Reading a minibinder interface on a desulfoferrodoxin domain

The target is a desulfoferrodoxin ferrous iron-binding domain-containing protein from unclassified Nitrospirota: MKNFSRREFMETGMALTAGTLALMEAHPAFPQMTQPSQEVYQTLKDPKIISELEMKHVPLIDVPDLVKKMESFNLHIRIGRVIHPMEKPHHIEWIHVMKKGGIPLAEINLSYEGVTPSIVLNLALSESTEIHVKILCNIHGYWMETKKIEVV

The starting binder has 64 residues: MRRRRLHLYMTIRLFDDNGAPTYYIIYRDDDGQLYYIRYTPDEPPADRELHPSDPDEPSVDLRQ

Backbone model:
């Protein structure tokens, strides 16, 4: 039962589920993306010596270390310690947020003009996990960061 | 005269505990105000209204 996150009052999709939904599988706002097969995501190498490239690309994950079971909290994601430029020739294309085990939480596709690569997700967890954030920069490739959250 | 041109800002697909998606399409006007459309695969795409977003940052709920 998903009840409270959607209004059940909505009409059925019977008149709209045919053919049209098949076209929506390739939804223009959510293009299907090929995951890099064995591409190595770049990470922060040494937290004491952070390069300019790492400053702009390693995702910054701001979240409590400890949360209460099923109590909501904010997960702040920003790319990166120094905000990455968002220009047509050079920008962040997407941000993918997952829990440990590759379980997806959010897939974010960014435009570039006037966009800030920053988002807040309101999340509640039933068990301790690890948040993984992955990004693609169209010039500088794939980057990621992880953060552990303990549920009490 | 007020004329609002909307530009695509970002799209977000959120997944619940069962892997079911909720979709957000977020637009920005020329003044920097954000607007969104929210839908799920189970809802008919009838009159989906554009809603003003939080002026600071896009914020969406995710429950796991």
């Amino acid at each position: 039962m998903k009840n409270f996150s959607r209004r059940e009052f909505m009409e059925t999709g019977m008149a709209l589920t045919a053919g049209t939904l098949a076209l929506m599988e390739a939804h223009p706002a959510f293009p299907q993306m090929t995951q890099p097969s064995q591409e190595v995501y770049q990470t922060l190498k040494d937290p004491k010596i952070i390069s300019e490239l790492e400053m702009k690309h390693v995702p910054l994950i701001d979240v409590p270390d400890l949360v209460k079971k099923m109590e909501s909290f904010n997960l702040h994601i920003r790319i990166g310690r120094v905000i990455h430029p968002m220009e047509k020739p050079h920008h962040i294309e997407w941000i993918h947020v997952m829990k440990k085990g590759g379980i997806p939480l959010a897939e974010i596709n960014l435009s570039y003009e006037g966009v800030t690569p920053s988002i807040v997700l309101n999340l509640a967890l039933s068990e301790s996990t690890e948040i993984h954030v992955k990004i693609l920069c169209n010039i500088h490739g794939y980057w990621m960061e992880t953060k552990k959250i303990e549920v009490v | 005269m007020r004329r609002r041109r909307l530009h695509l800002y970002m799209t977000i697909r959120l997944f619940d505990d069962n892997g079911a998606p909720t979709y957000y399409i977020i637009y920005r006007d020329d003044d920097g105000q954000l607007y969104y459309i929210r839908y799920t695969p189970d809802e008919p795409p009838a009159d989906r209204e554009l809603h003003p977003s939080d002026p600071d940052e896009p914020s969406v709920d995710l429950r796991q």

The site centers on two target strands. The binder's first strand, L8 to F15, pairs backbone to backbone with target L105 to S111, while its tail, P58 to Q64, follows target V120 to A124. Nearby, binder Y23 and I25 rest against target F30.

Every structure and every change in binding here comes from computation, and none is measured. Each mutant is compared with the parent sequence, meaning the best design up to that point, and all swaps are in the binder.

Q: Assume R13E/Y23R/P45E is introduced. Is binding predicted to drop?

A: No, it is predicted to stay about level, and the parent is kept. Binder E13 retains the backbone pairing with target E107 but trades a salt bridge for a meeting of like charges. R23 lets go of target F30, and position 45 stays off the interface. The binder shifts, and new contacts from its F15 to target A106 and E57 to target V120 may compensate.

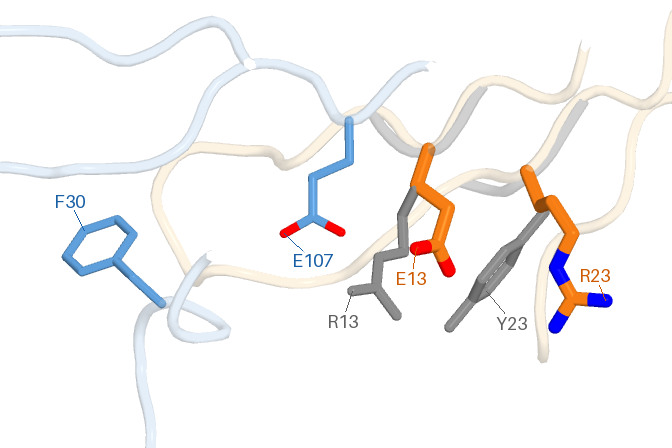
R13E/Y23R near target F30 and E107, with old side chains gray, new ones orange and target residues blue. Only one of the repeated predictions is pictured each time, with dashes for its possible hydrogen bonds; the text goes by what most predictions agree on, which may be fewer bonds.

Q: With L14F/Y23F/L62R, is the binder expected to become less sticky?

A: Yes, much less sticky in the prediction, and it docks differently. Binder F14 adds target L121 to its contact with A106, and F23 still meets target F30. R62, however, loses both the leucine's hold on target L105 and L123 and its backbone bonds. A charge probably suits that greasy patch poorly.

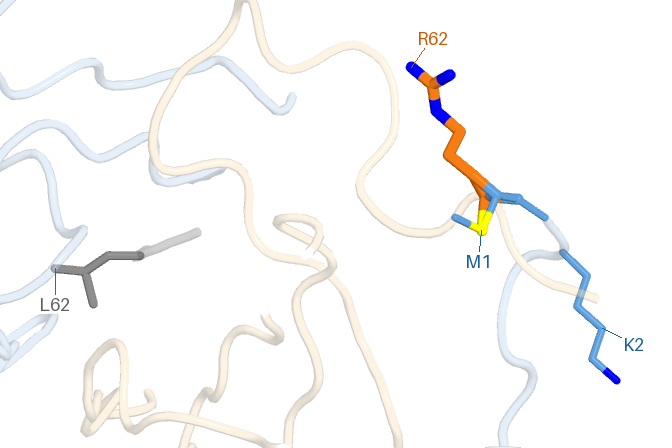
L62R with target M1 and K2, the old binder overlaid on the new pose.

Q: What happens to predicted binding when the binder carries L8F/E43K/P44A?

A: It probably stays level, so these swaps are not kept. Binder L8 offers a backbone hydrogen bond to target S111, whereas F8 lies against target H27, P28 and S111 in a shifted pose. The exchange looks roughly even. Loop positions 43 and 44 stay clear of the target.

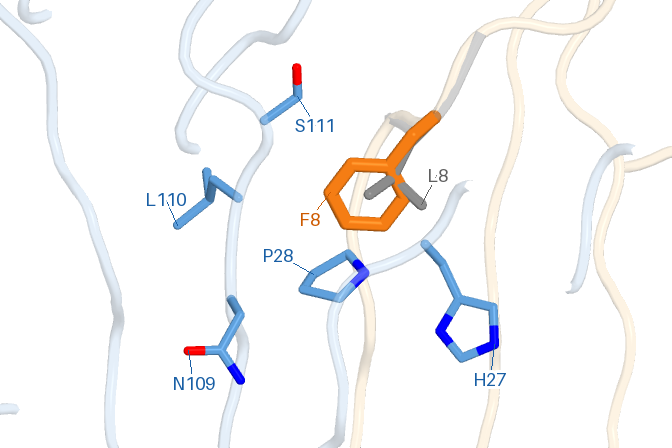
L8F beside target H27, P28 and S111, the old binder overlaid on the new pose.

Q: Consider Y9L/R13Y/Y23W. Does it raise, lower or preserve predicted binding?

A: It lowers it, and the binder docks another way. Binder L9 still meets target V115 but has no hydroxyl to bond with the T116 backbone. Y13 gives up the salt bridge to target E107, and neither it nor W23 holds target F30. These losses may add up.

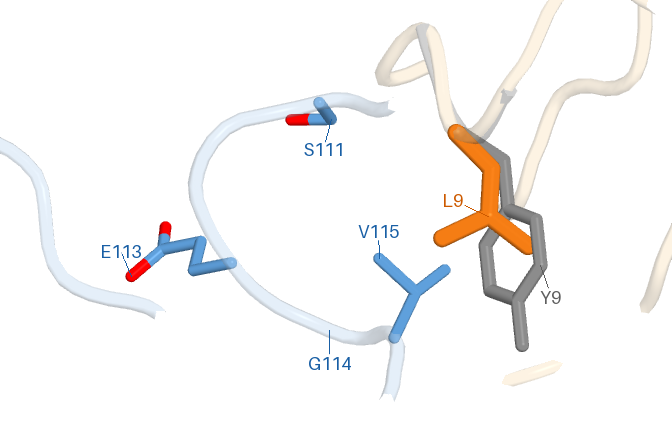
Y9L near target S111, G114 and V115, the old binder overlaid on the new pose.

Q: Is Y9W/M10I/S59V predicted to bind more tightly than the parent sequence?

A: No, predicted binding is essentially unchanged, and the parent stays. Binder W9 keeps target V115 and bonds to the backbone of E113 instead of T116. I10 stays on target L110 while exchanging I108 for V115, and V59 leaves target V120. The first two preserve their chemical roles, which may explain the tolerance.

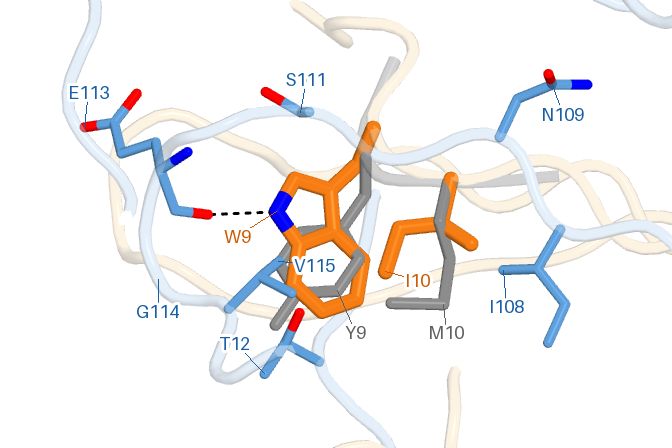
Y9W/M10I around target I108, S111, E113 and V115, the old binder overlaid on the new pose.

Q: Does L8R/D42V/Q64E gain or lose predicted affinity?

A: It loses a great deal in the model, and docks differently. Binder R8 turns from target S111 to P28 and A29, while position 42 remains free. E64 loses the glutamine's contacts with target K99, L105 and A124, forming no salt bridge with the lysine. Disturbing both ends of the interface may be the cause.

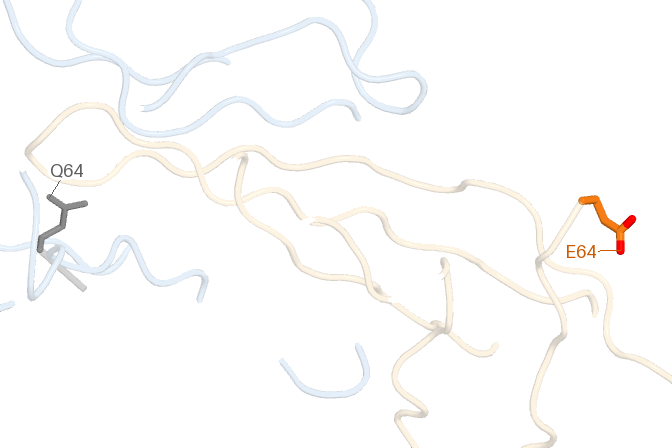
Q64E, the old binder overlaid on the new pose, with no target residue near enough to draw.

Q: Suppose R13Y/L14F/D42N is introduced. Is binding predicted to drop?

A: Yes, it is predicted to drop steeply, with a different docking. Binder Y13 keeps its backbone pairing with target E107 but loses the salt bridge and target F30. F14 again spans target A106 and L121, and N42 makes no lasting contact. Both mutants with F14 fare badly, so the ring may be too bulky for this spot.

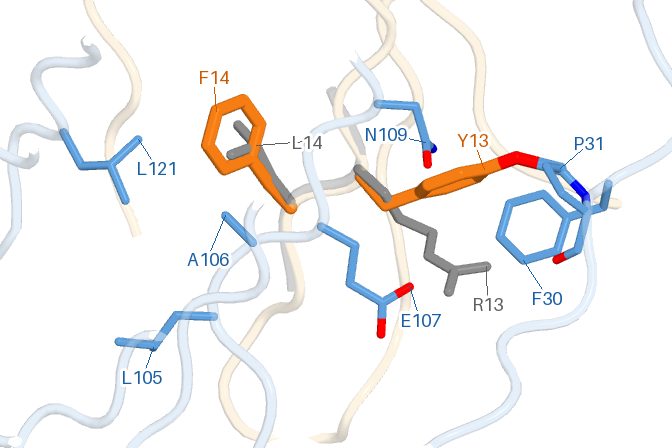
R13Y/L14F around target F30, A106, E107 and L121, the old binder overlaid on the new pose.

Q: With L8T/R28N/Y39A, is the binder expected to become less sticky?

A: Yes, far less sticky by prediction, and it cannot be placed reliably on the target. In the parent, binder L8 bonds to target S111, R28 leans on G114 and Y39 grazes F30. With no trustworthy new contacts to compare, the cause stays open.

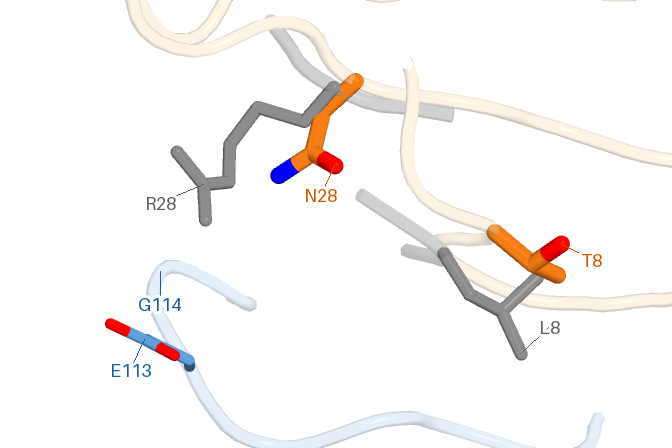
L8T/R28N near target E113 and G114, the mutant overlaid on the parent's pose.

Q: What happens to predicted binding with M10E/Y23L/P44Q?

A: It probably deteriorates sharply. Binder M10 covers target I108 and L110, while E10 keeps only L110. L23 still meets target F30, and Q44 stays away. Isoleucine was tolerated at position 10, which suggests that the trouble is a carboxylate against hydrophobic side chains.

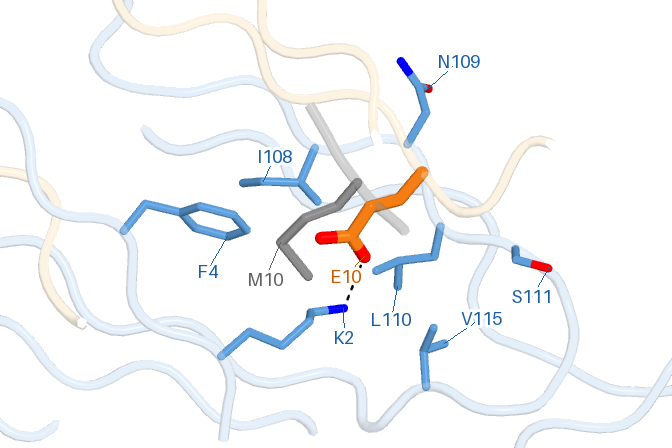
M10E beside target I108, L110 and V115.

Q: Consider L8I/Y39R/E57L. Is predicted binding raised, lowered or preserved?

A: It is greatly lowered, and the binder sits differently. Binder I8 loses the backbone bond to target S111, R39 loses the tyrosine's faint touch on target F30, and position 57 is unengaged before and after. Such modest losses do not explain so large a fall.

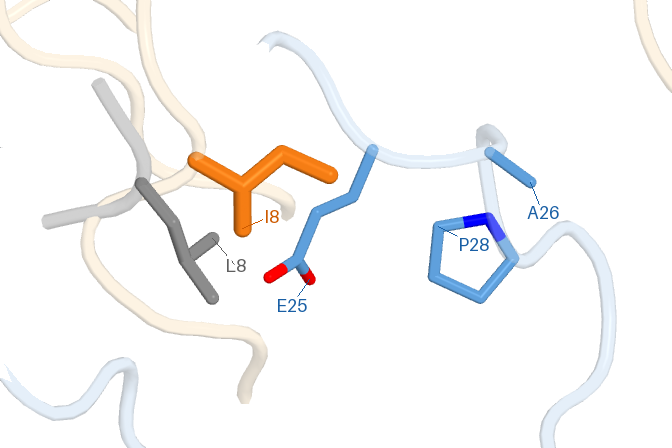
L8I near target E25, A26 and P28, the old binder overlaid on the new pose.

Q: Is I12N/D61Y/L62W predicted to bind more tightly than the parent sequence?

A: No, predicted binding is weaker. Binder N12 still meets target I108, but now with a polar group, and Y61 only brushes target V120. W62 leaves target L105 and L123 and loses its backbone bonds. The large ring probably fits poorly where leucine sat.

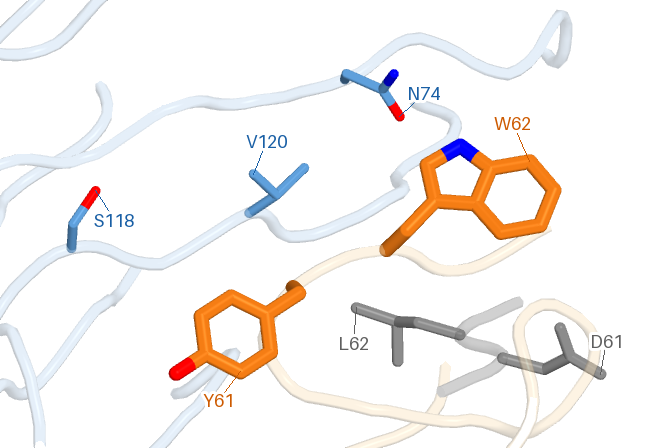
L62W/D61Y near target N74, S118 and V120, the old binder overlaid on the new pose.

Q: Does R3P/L14V/L62I gain or lose predicted affinity?

A: It gains predicted affinity and becomes the parent sequence. Binder I62 keeps target L105 and L123 and adds L121, though its backbone now pairs only with N122. V14 retains target A106, and P3 grazes target M1. As the pose shifts, binder D17 forms a salt bridge with target K99. Valine and isoleucine favor strands and may fit these hydrophobic spots well, but neither swap is tested alone.

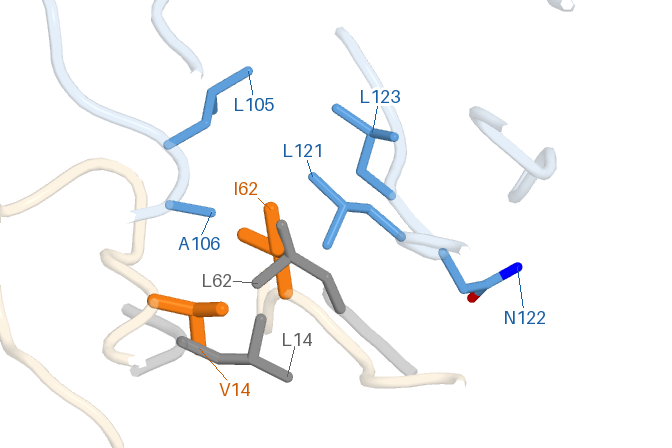
L62I/L14V against target L105, A106, L121 and L123.

Q: Assume Y39Q/P41Y/V60L is introduced. Is binding predicted to drop?

A: Yes, it is predicted to drop. In this parent, binder Y39 lies against target H27, and Q39 hydrogen-bonds to it instead. Y41 newly reaches target L23 and M24, and L60 keeps the backbone bonds to target V120 and N122. Yet binder V14 leaves target A106 and the D17 salt bridge breaks, so the additions may come at the expense of the existing fit.

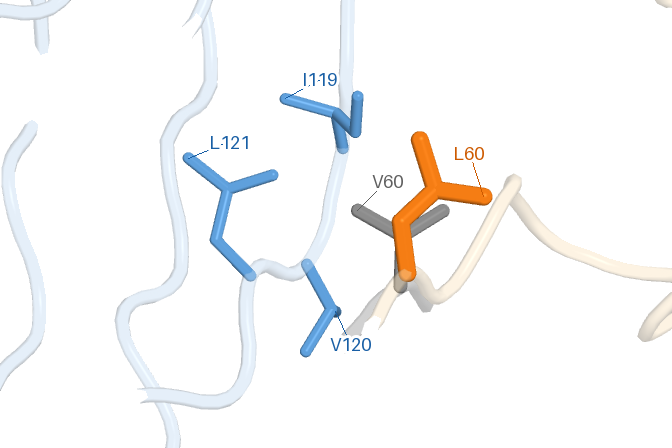
V60L beside target I119, V120 and L121.

Q: With Y9F/Y23W/Y27N, is the binder expected to become less sticky?

A: Yes, much less sticky in the model. Binder F9 keeps target V115 but cannot bond to the T116 backbone, and W23 keeps target F30 but loses H27. Position 27 has no lasting contact either way, so any effect there may be on the binder's fold. The contacts of binder V14 and D17 vanish again.

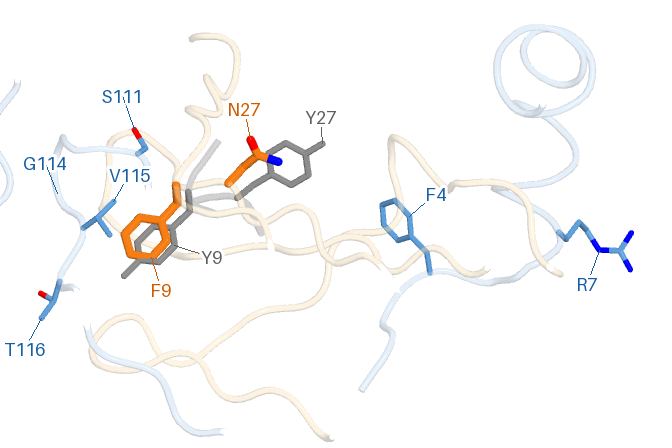
Y9F/Y27N with target S111, V115 and T116.

Q: What happens to predicted binding with R13E/Y23Q/L50G?

A: It probably deteriorates. Binder E13 puts a like charge beside target E107, Q23 keeps target F30 without H27, and G50 just skims target N3. The binder shifts, gaining contacts near its N terminus while V14 leaves target A106. An earlier mutant tolerated R13E, so repulsion is unlikely to be the whole explanation.

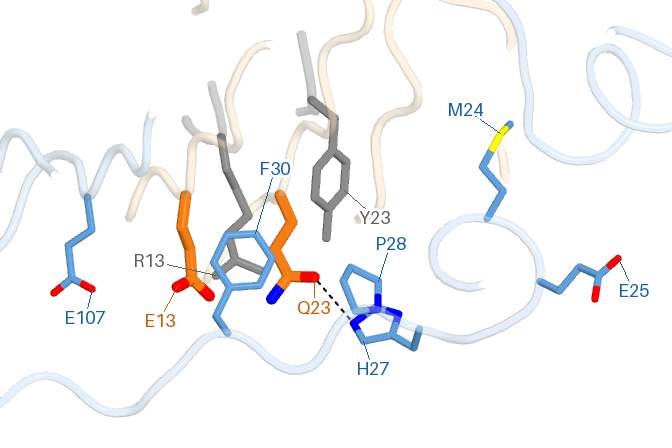
R13E/Y23Q near target H27, F30 and E107.

Q: Consider Y39G/P41A/R48E. Does it raise, lower or preserve predicted binding?

A: It lowers it. Binder G39 loses the tyrosine's contact with target H27, A41 stays clear, and E48 only brushes target F4. Glycine may also loosen the binder's third strand. Every mutant that replaces Y39 fares worse, though always alongside other swaps.

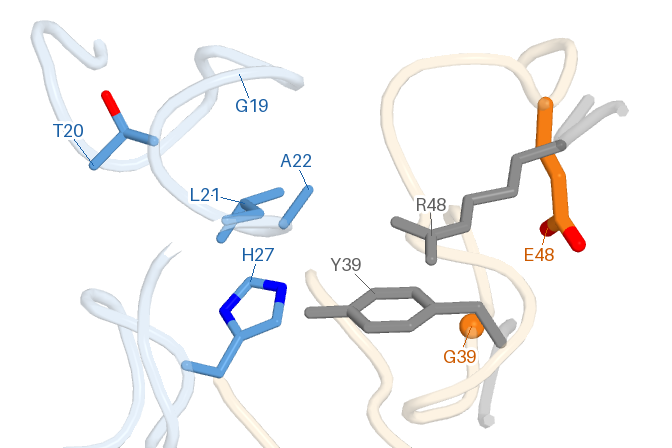
R48E/Y39G with target T20, L21, A22 and H27.

Q: Is I12V/E57I/S59T predicted to bind more tightly than the parent sequence?

A: Yes, it is predicted to bind more tightly, and it becomes the new parent. Binder V12 keeps target I108 and I119, and T59 keeps target V120. I57 gives up the glutamate's hydrogen bonds and its touch on V120 but stays against target S118 and I119. Binder R4 gains target T20, and Y9 gains G114. The new side chains all branch at the beta carbon, which may steady an extended backbone, but their contributions cannot be separated.

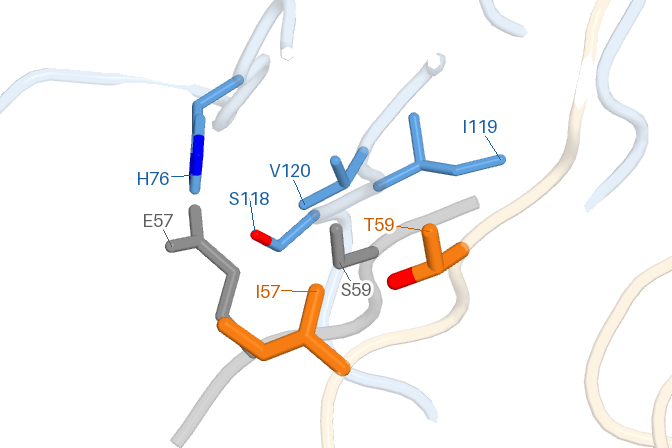
E57I/S59T along target S118, I119 and V120.

Q: Does L8A/V14K/Y23L gain or lose predicted affinity?

A: It loses heavily in the prediction, and docks differently. In this parent, binder L8 nestles against target E25 and H27, while A8 hardly reaches S111. K14 leaves target A106 to bond with the N122 backbone, and L23 keeps target F30. Shrinking one hydrophobic side chain and charging another may together unseat the strand.

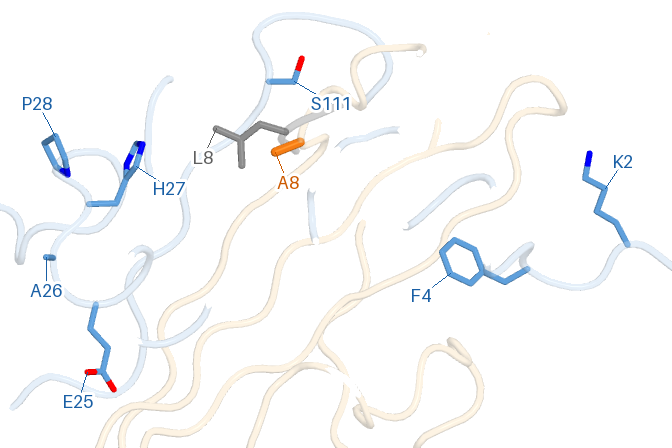
L8A near target E25, H27 and S111.

The best design overall carries R3P/I12V/L14V/E57I/S59T/L62I. It is predicted to bind far better than the start, with a confidently modelled interface.

Its sequence is: MRPRRLHLYMTVRVFDDNGAPTYYIIYRDDDGQLYYIRYTPDEPPADRELHPSDPDIPTVDIRQ

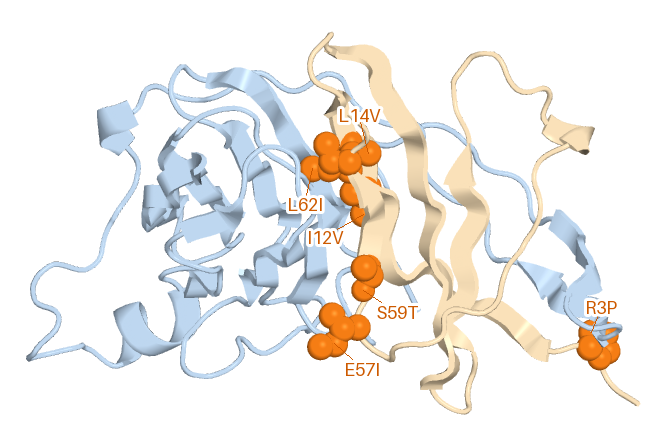
The whole final complex, with the target pale blue, the binder pale orange and side chains that differ from the start as orange spheres.

The predictions favor a binder that pairs its first strand with target L105 to S111 and its tail with target V120 to N122. In the final model, binder residues 3 to 8 also run along target T20 to H27.

Hydrophobic side chains of modest size appear to carry the core: methionine or isoleucine at binder position 10 against target L110, valine at 12 against I108 and I119, valine at 14 against A106, and isoleucine at 62 against L105, L121 and L123. The favored tail also has I57, T59 and V60. Around the edges, the models favor leucine or phenylalanine at 8 and an aromatic hydrogen-bond donor at 9, and they support keeping Y39. Binder R13 and D17 complement target E107 and K99, although the R13 salt bridge and the contact of binder Y23 with target F30 are not always needed.

The predictions argue against charged or polar residues at binder positions 10, 12, 14 and 62, and against large rings at 14 and 62. Since every swap comes in a group, these preferences remain inferences.